# Substitutions in an antibody Fv against a carboxymuconolactone decarboxylase-like protein

The target was a carboxymuconolactone decarboxylase-like domain-containing protein from Bacillales, or possibly one domain of it. The site was almost entirely helical, built mainly from the N-terminal third of the chain and a stretch near its middle.

Target sequence: MNQCLQAIRDYKESVGVFQQMSPEFTQAYNEFTGVSFAEGSLSQKEKQLIALGVSLASQDEYCILYHTMEALHKGATEQEIYEALQVTAALRGGAAFSQLSLVRRALAVFKDQMQ

Starting Fv: VH: EVQLVESGGGLVQPGGSLRLSCAASGFTLSDFEMNWVRQAPGKGLEWVGEIGNYSGKVTTHYAESVKGRFTISRDDSKNSLYLQMNSLKTEDTAVYYCARILDDLHYLARPIENIDPWGQGTTVTVSS VL: DIVMTQTPLSLSVTPGQPASISCKSSQSLVFPYGHIQLNWVLQKPGQSPQRLIYEASNRDSGVPDRFSGSGSGTDFTLKISRVEAEDVGVYYCMQLLYLITFGQGTKLEIK

In silico complex, binder last:
């Protein structure tokens, strides 16, 4: 079972539903987040690693899966992912460690796709 | 290798029915959103509909031009996709393709899976 | 439905010359976190469609670097820096934001 791909698909479908119900809000949200994550002084990879740290600190399961996959897609190494976890653990302790299995699940999905 | 093969096209009268099949190989069809796209003679591509999963259940969406008349289904045990076409009209005359069309979220997967395979197409002619 | 409008609908190009195709959407194709729901597809004569560009600007594996895509929001462009005989066919932009739709197609021919 591919939990990361299913979570991402569920997110895409939910945005589509929200587009039908609240198109102006959804368009504004999509553009706002697009500006936030655009290449700038920080690379897109660096921005995804920041987002992963925020997701770990917030214990947001969907965002942990999503931003780990996004960071890998933007060229983050496994070591860089681990260092984002280390920074978060320095600030949030065991709460960050309790989410390690989600990060490792996303890593496993990414590695399987390298075959 | 990843491959899609359509079948079931033919000549049918207006108001008739036809079922198209699409056999997938090289990947598990139920892991992806699958699409039907058609192309009328001398015209461009037109999306027909999709089948995928949402919150653990099968979901479908259709173009307005076919909604209520066409039904997309799949058989996971045969790794096959189907398009049931009812109440056919002459404007449904087209080559019908099945396709795996990955959105940007599937591109989070590594390049090996980042392929949008299309079948060779099967021709449906709706004529008196 | 999101309407996709391509210009021109037909191009006749001398080999070695550049070509440019414009695509405009009726609404922004930006998806959360900067994902652009716009692909370019080529249908060569007698063949099924094949993807060339995903997320507006990323070339598929095996697509020559003379093809480039650009744009964001509602305005997109596909450029071929030097057209070759193998580039003939019909080019479609397509949006994947909601309920897939295609542009009308641009037929590229060699003069």
């Amino acid at each position: 079972m591919n939990q990361c791909l299913q979570a991402i698909r569920d997110y895409k479908e939910s945005v589509g539903v929200f587009q039908q119900m609240s198109p102006e809000f959804t368009q504004a949200y999509n553009e706002f987040t697009g500006v936030s994550f655009a290449e700038g002084s920080l690379s897109q990879k660096e921005k995804q690693l920041i987002a992963l740290g925020v997701s770990l600190a917030s214990q947001d399961e969907y965002c942990i899966l999503y931003h780990t996959m996004e960071a890998l897609h933007k060229g983050a190494t496994e070591q860089e992912i681990y260092e984002a976890l280390q920074v978060t653990a320095a600030l949030r302790g065991g709460a960050a460690f309790s989410q390690l299995s989600l990060v490792r699940r996303a890593l496993a999905v990414f590695k399987d796709q390298m075959q | 290798e990843v491959q899609l093969v359509e079948s079931g096209g033919g000549l049918v009268q207006p108001g008739g029915s036809l079922r198209l099949s699409c056999a997938a190989s090289g990947f598990t069809l139920s892991d992806f959103e699958m699409n039907w796209v058609r192309q009328a003679p001398g015209k461009g591509l037109e999306w027909v509909g999709e089948i995928g999963n949402y919150s653990g259940k099968v979901t479908t969406h259709y173009a307005e031009s076919v909604k209520g008349r066409f039904t997309i289904s799949r058989d996971d045990s045969k790794n096959s996709l189907y398009l049931q076409m009812n109440s056919l009209k002459t404007e449904d005359t087209a080559v019908y393709y099945c396709a795996r069309i990955l959105d940007d979220l599937h591109y989070l997967a590594r390049p090996i899976e980042n392929i949008d395979p299309w079948g060779q197409g099967t021709t449906v002619t709706v004529s008196s | 439905d999101i309407v996709m409008t391509q210009t021109p609908l037909s191009l006749s190009v001398t080999p070695g010359q550049p070509a440019s195709i414009s695509c405009k959407s009726s609404q922004s194709l930006v998806f959360p976190y900067g994902h652009i729901q716009l692909n370019w597809v080529l249908q060569k004569p007698g063949q099924s469609p094949q993807r060339l560009i995903y997320e507006a600007s990323n070339r598929d594996s095996g697509v020559p670097d003379r093809f480039s895509g650009s744009g964001s929001g509602t305005d997109f462009t596909l450029k071929i820096s030097r057209v070759e005989a193998e580039d003939v066919g019909v080019y479609y932009c397509m949006q994947l934001l909601y309920l897939i739709t295609f542009g009308q197609g641009t037929k590229l021919e060699i003069k």

Binder residues carry H: or L: for the heavy or light chain, and target residues have no prefix. Numbering is sequential along each chain. All structures and binding outcomes were computed, and none was measured.

In the starting model, CDR-L1 lay across Y11, V15, F37 and Y66, while CDR-H1 and CDR-H2 met R9, D10 and E13. CDR-H3 reached from I8 and K12 to H73. Each mutant was made from the best design so far and compared with it.

## L:P32N

After L:P32N, the binder showed a gain in predicted affinity over the start. The proline in CDR-L1 had rested against Y11, V15, Y29 and N30. Asparagine stayed against both tyrosines and formed hydrogen bonds to Y11 and N30, suggesting that this spot offered polar partners that proline could not use. The substitution was kept.

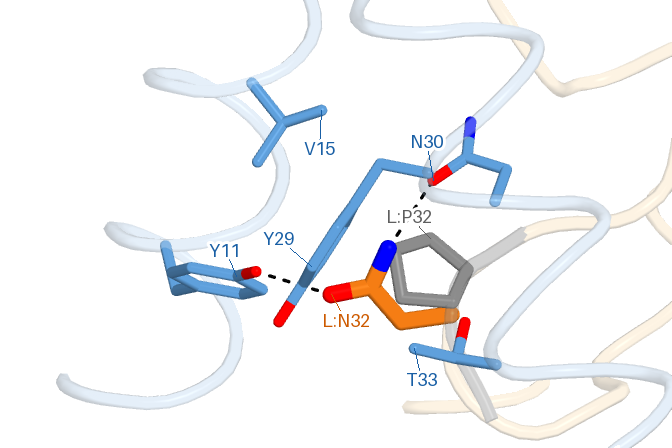
L:P32N beside Y11, V15, Y29 and N30, with the old side chain in gray, the new one in orange and target residues in blue. In every panel, a dashed line is a polar contact in that particular model; a bond that most other predictions lack is treated as absent in the text.

## H:S55G, H:Y107F and L:N32P

Predicted binding after H:S55G, H:Y107F and L:N32P was worse than that of the best design so far. H:F107 in CDR-H3 touched Y66, M69, E70 and H73, where tyrosine had met only H73. However, glycine removed a side-chain hydrogen bond to D10, and proline gave up those to Y11 and N30. Undoing the asparagine probably contributed to the loss, and none of the three was kept.

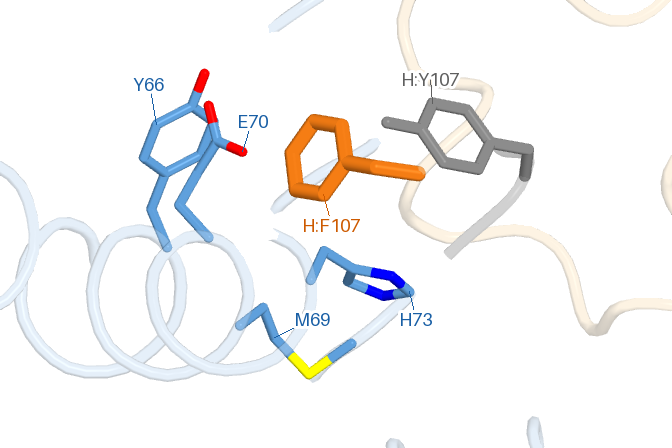
H:Y107F with Y66, M69, E70 and H73.

## L:F31Y

With L:F31Y, computed affinity was neither clearly raised nor lowered. Both rings lay against K12 and V15, although tyrosine lost the contact with Y11. Its hydroxyl made no new hydrogen bond to the target, so the shared ring seemed to do the work. Phenylalanine stayed.

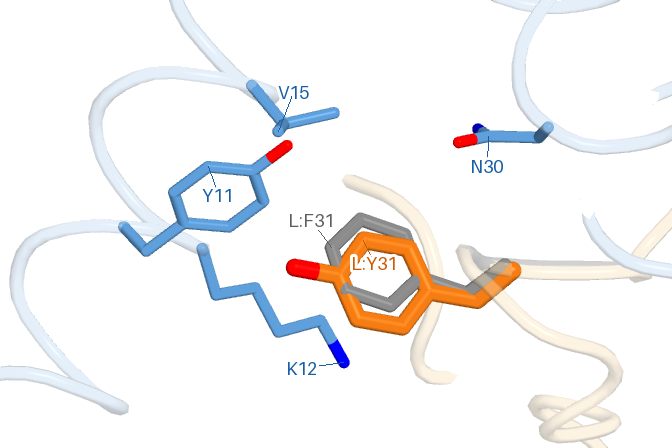
L:F31Y with Y11, K12, V15 and N30.

## H:A109V, H:R110Y and L:F31Y

The mutant carrying H:A109V, H:R110Y and L:F31Y was predicted to grip the target more tightly. In CDR-H3, alanine and arginine had only grazed Q113, whereas valine and tyrosine both settled against L5. L:Y31 again lay on K12 and V15.

Since L:F31Y alone had been neutral, nonpolar cover for L5 was the likelier source of the gain, though the two heavy-chain substitutions could not be separated. All three were carried forward.

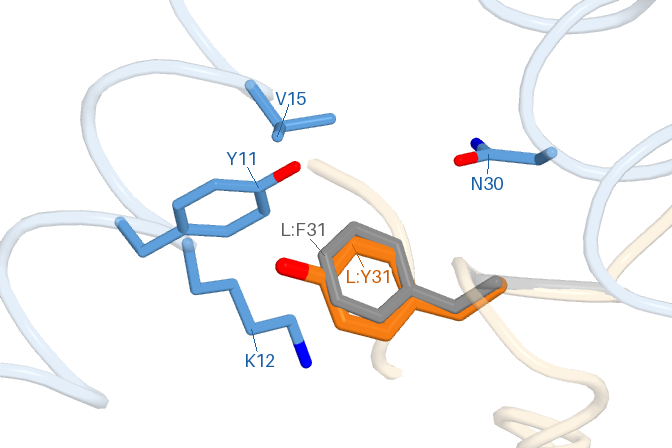
The L:F31Y substitution of this mutant, beside Y11, K12, V15 and N30.

## L:V30W and L:G34A

After L:V30W and L:G34A, the binder showed a large loss in predicted affinity. Tryptophan kept valine's contact with E31 and added the target's G34. Alanine reached F37, where glycine had only brushed T33 and G34. Meanwhile, the hydrogen bonds from L:S28 to E31 and from L:N32 to T33 disappeared. The added bulk may have unseated CDR-L1, and the pair was dropped.

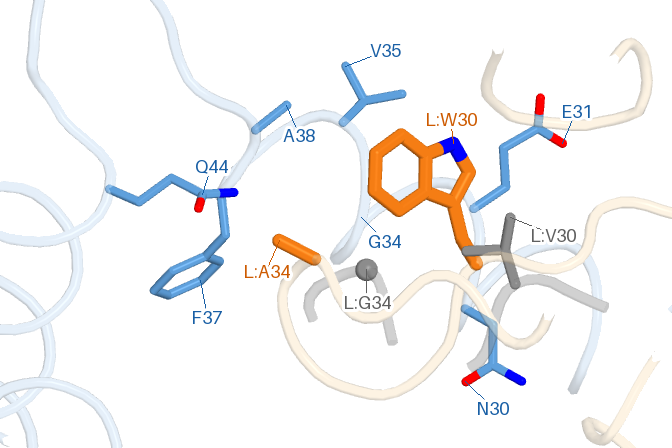
L:V30W and L:G34A with the target's E31, G34 and F37.

## L:V30T and L:Y31D

Modelled binding after L:V30T and L:Y31D was far worse. Valine had rested on E31 and tyrosine on K12 and V15, but the mutant could not be placed reliably on the target, so its contacts were unknown. Trading a packed ring for a carboxylate was a plausible cause. Neither substitution was retained.

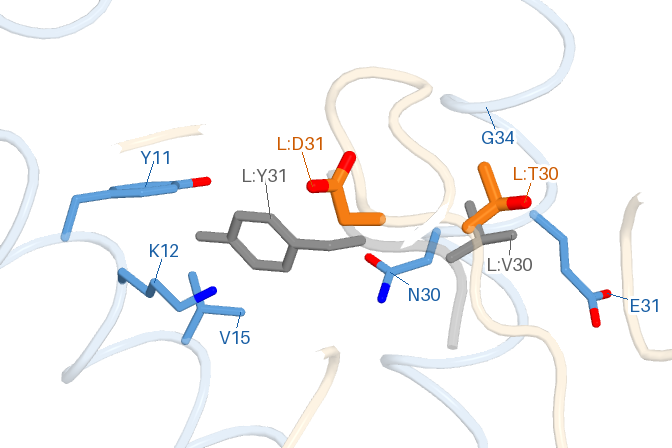
L:Y31D and L:V30T with Y11, K12, V15 and E31.

## H:S55R and L:G34T

With H:S55R and L:G34T, predicted affinity was sharply lowered. Arginine preserved serine's backbone hydrogen bond to D10. Threonine reached F37 and Q44, L:N32 picked up contacts with Y66, and the heavy chain lost packing against I8 and E13.

A side chain at L:34 had again accompanied a large loss, hinting that the loop needed glycine's small size or backbone freedom, although neither mutant isolated that change. Both substitutions were discarded.

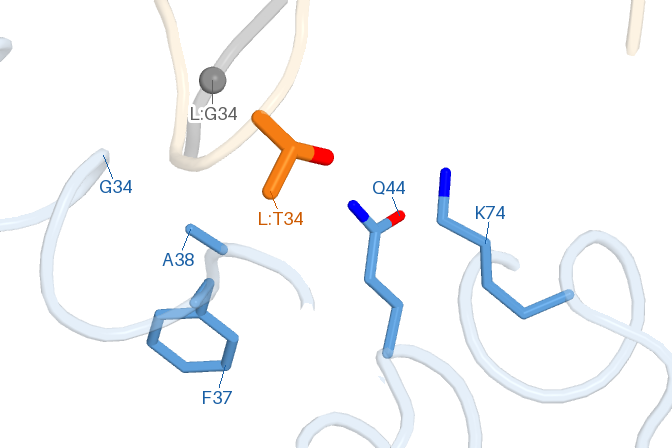
L:G34T with the target's G34, F37, A38 and Q44.

## L:Q27Y

The L:Q27Y form was predicted to hold the target more tightly. Glutamine had hydrogen-bonded to the target's Q19 and Q27. Tyrosine spread across Q19, P23 and Q27 and hydrogen-bonded to the backbone of the latter two, while L:S28 also came against Q27. A broad ring with a polar tip apparently suited this helical surface, and it was kept.

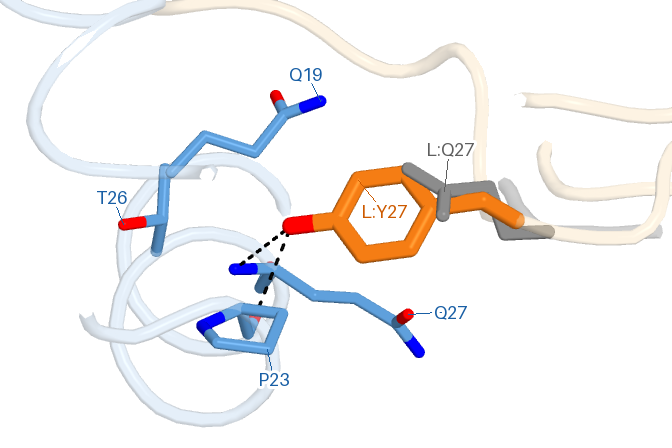
L:Q27Y with the target's Q19, P23, T26 and Q27.

## L:Y27T

After L:Y27T, the binder lost predicted affinity relative to the best design so far. Threonine managed a hydrogen bond to the target's Q27 but lost the ring's packing and its bond to the P23 backbone. It was presumably too short to span the patch, so tyrosine stayed.

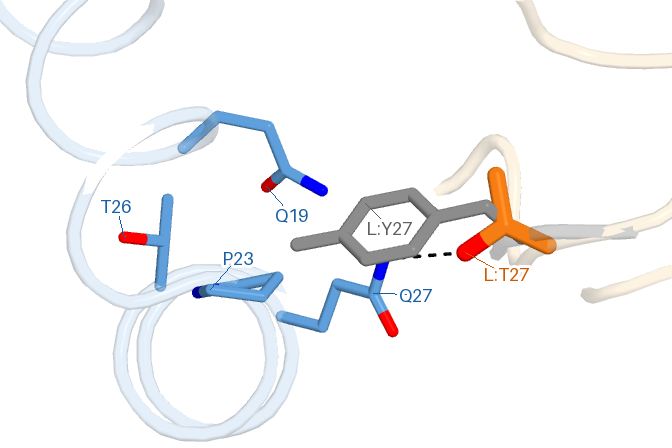
L:Y27T with the target's Q19, P23, T26 and Q27.

## H:N53D and H:D104S

Computed binding after H:N53D and H:D104S was better than that of the best design so far. In CDR-H2, asparagine had only skimmed the target's N-terminal region, whereas aspartate made a backbone hydrogen bond to Q6. The neighbouring H:Y54 shifted its packing from D10 to R9.

In CDR-H3, serine gave up a salt bridge to K12 and found no stable partner. A better seating of CDR-H2 may have outweighed this, but the contacts did not settle which substitution helped. Both were carried forward.

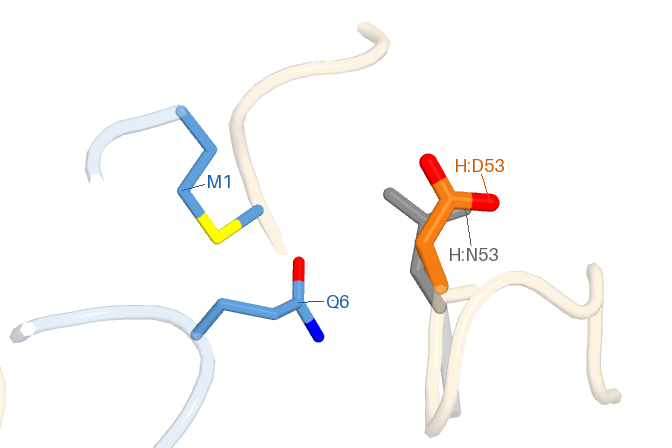
H:N53D with M1 and Q6.

## H:S55G, L:Y27Q and L:D60S

With H:S55G, L:Y27Q and L:D60S together, expected affinity was greatly lowered. Glycine retained the backbone bond to D10, and neither residue at L:60 in CDR-L2 engaged the target steadily. Glutamine recovered its hydrogen bonds to Q19 and Q27 but lost P23, and the salt bridge from H:E33 to R9 also went. Removal of the tyrosine was the most obvious suspect, and the mutant was set aside.

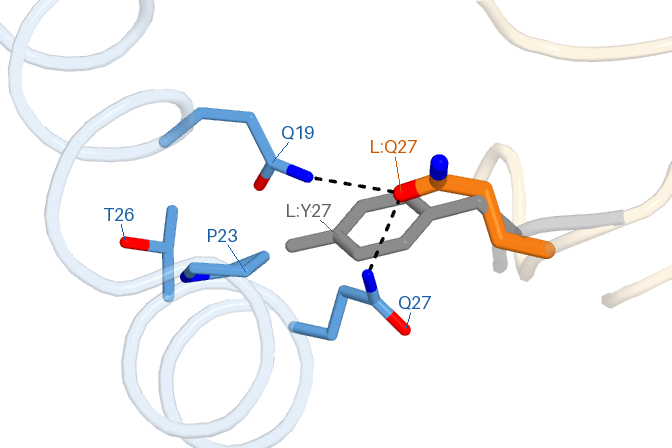
The L:Y27Q substitution of this mutant, beside the target's Q19, P23, T26 and Q27.

## H:F32S

The H:F32S form was predicted to grip the target about as tightly as before. Both side chains made only glancing contact with R9, so this CDR-H1 ring appeared to add little to the interface. The best design so far remained unchanged.

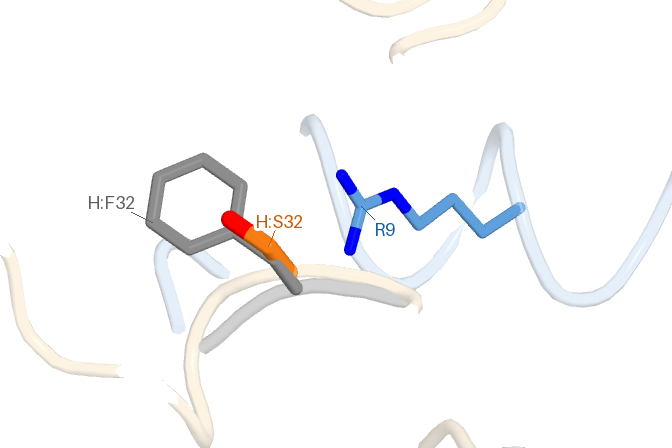
H:F32S beside R9.

## H:S55L, L:Y27L and L:Y33N

After H:S55L, L:Y27L and L:Y33N, the binder showed a steep loss in modelled affinity. H:L55 added packing against D10, but L:L27 touched only the target's Q27. L:Y33 had nestled among T33, F37, Y66 and H67, and asparagine lost the packing with T33 and H67 while gaining a hydrogen bond to Y66. Removing two well-seated rings probably explained the result, in unknown proportions. Nothing was kept.

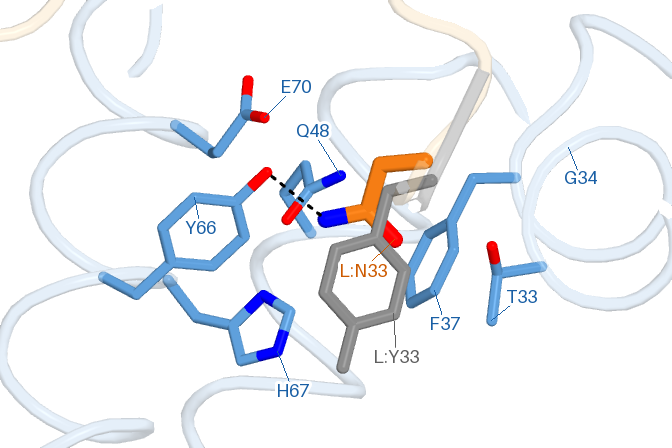
L:Y33N with T33, F37, Y66 and H67.

## L:Y27Q

Predicted binding after L:Y27Q alone was far worse. Glutamine again bonded to Q19 and Q27 without replacing the ring's cover of Q19 and P23, and L:S28 lost its packing against Q27. This reversion was thus enough to produce a large loss without H:S55G or L:D60S. Tyrosine was retained.

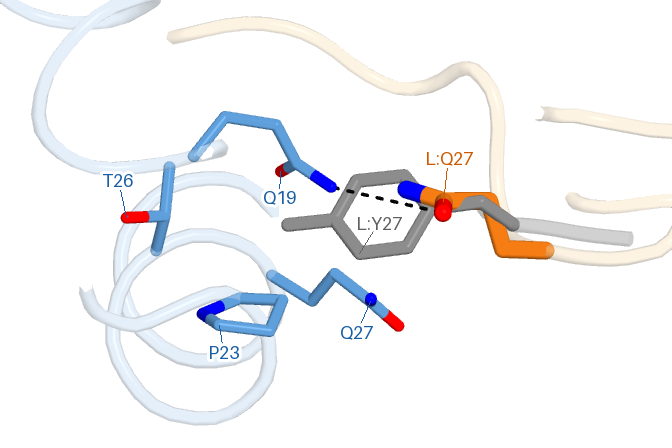
L:Y27Q with the target's Q19, P23, T26 and Q27.

## L:Y31D

With L:Y31D alone, computed affinity was much lowered. Aspartate might have been expected to pair with K12, but it left both K12 and V15 and only grazed N30, T33 and G34. Contacts shifted along the neighbouring loop residues too.

Given that phenylalanine and tyrosine had been interchangeable, this spot seemed to call for a ring against the valine and the lysine's aliphatic stem. That could also account for the earlier loss alongside L:V30T. The substitution was rejected.

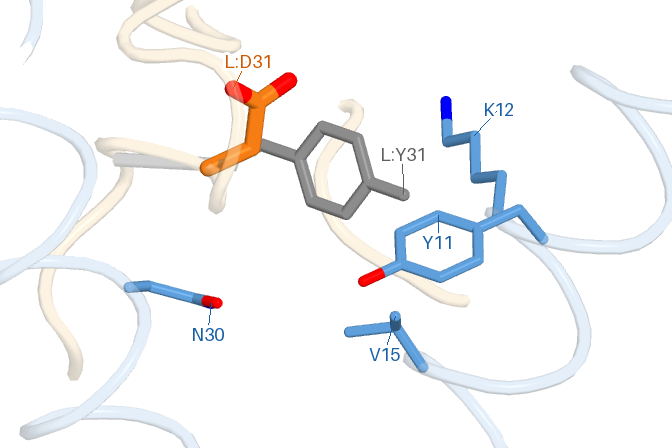
L:Y31D with Y11, K12, V15 and N30.

## H:V109I and L:L97K

The form with H:V109I and L:L97K was predicted to grip the target far less tightly. Valine had fitted against C4 and L5, and the CDR-L3 leucine had lain at the fringe of K12 and Q19. No trustworthy model of the new complex emerged, so crowding by isoleucine and repulsion between the new lysine and K12 remained guesses. Neither substitution was kept.

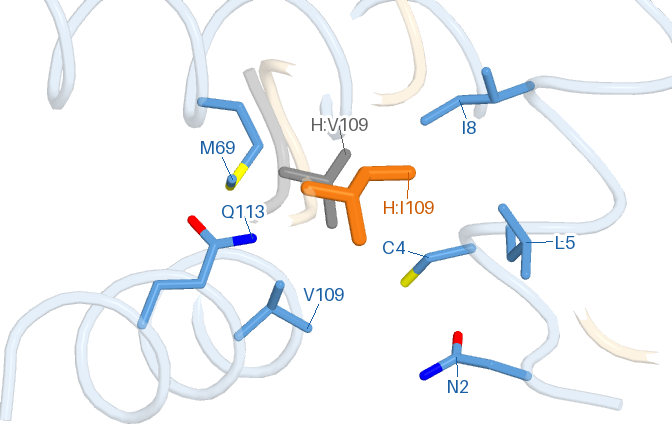
H:V109I with C4, L5, I8 and M69.

## The best design and what the target favored

The best design overall combined L:Q27Y, L:F31Y, L:P32N, H:N53D, H:D104S, H:A109V and H:R110Y. Its predicted binding was far better than that of the start, and its interface was modelled with confidence.

Final Fv: VH: EVQLVESGGGLVQPGGSLRLSCAASGFTLSDFEMNWVRQAPGKGLEWVGEIGDYSGKVTTHYAESVKGRFTISRDDSKNSLYLQMNSLKTEDTAVYYCARILDSLHYLVYPIENIDPWGQGTTVTVSS VL: DIVMTQTPLSLSVTPGQPASISCKSSYSLVYNYGHIQLNWVLQKPGQSPQRLIYEASNRDSGVPDRFSGSGSGTDFTLKISRVEAEDVGVYYCMQLLYLITFGQGTKLEIK

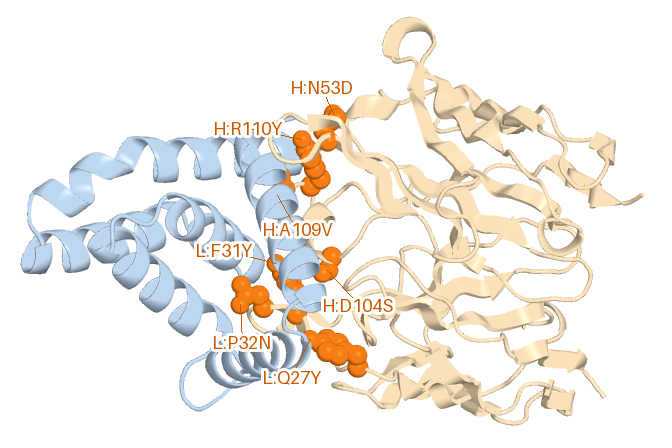
The whole final complex, with the target in pale blue, the binder in pale orange and side chains that differ from the start as orange spheres.

The predictions favored an aromatic-rich CDR-L1. The clearest preferences were tyrosine at L:27 across Q19, P23 and Q27, either phenylalanine or tyrosine at L:31 over K12 and V15, and hydrogen-bonding asparagine over proline at L:32. Tyrosine at L:33, against F37, Y66 and H67, and glycine at L:34 also looked preferable, though only from combined substitutions.

On the heavy chain, the models favored valine at H:109 with tyrosine at H:110 covering L5, while H:L108 bridged I8 and the stretch from Y66 to H73. Aspartate at H:53 was favored together with serine at H:104. The best design also paired H:E33 with R9 and H:D103 with K12, although neither salt bridge was tested directly.

The predictions argued against glutamine or threonine at L:27 and aspartate at L:31. More tentatively, they disfavored extra bulk at L:30 and L:34, and isoleucine at H:109 combined with lysine at L:97. New contacts alone did not ensure better predicted binding, and no mutant that removed a ring from CDR-L1 held its ground.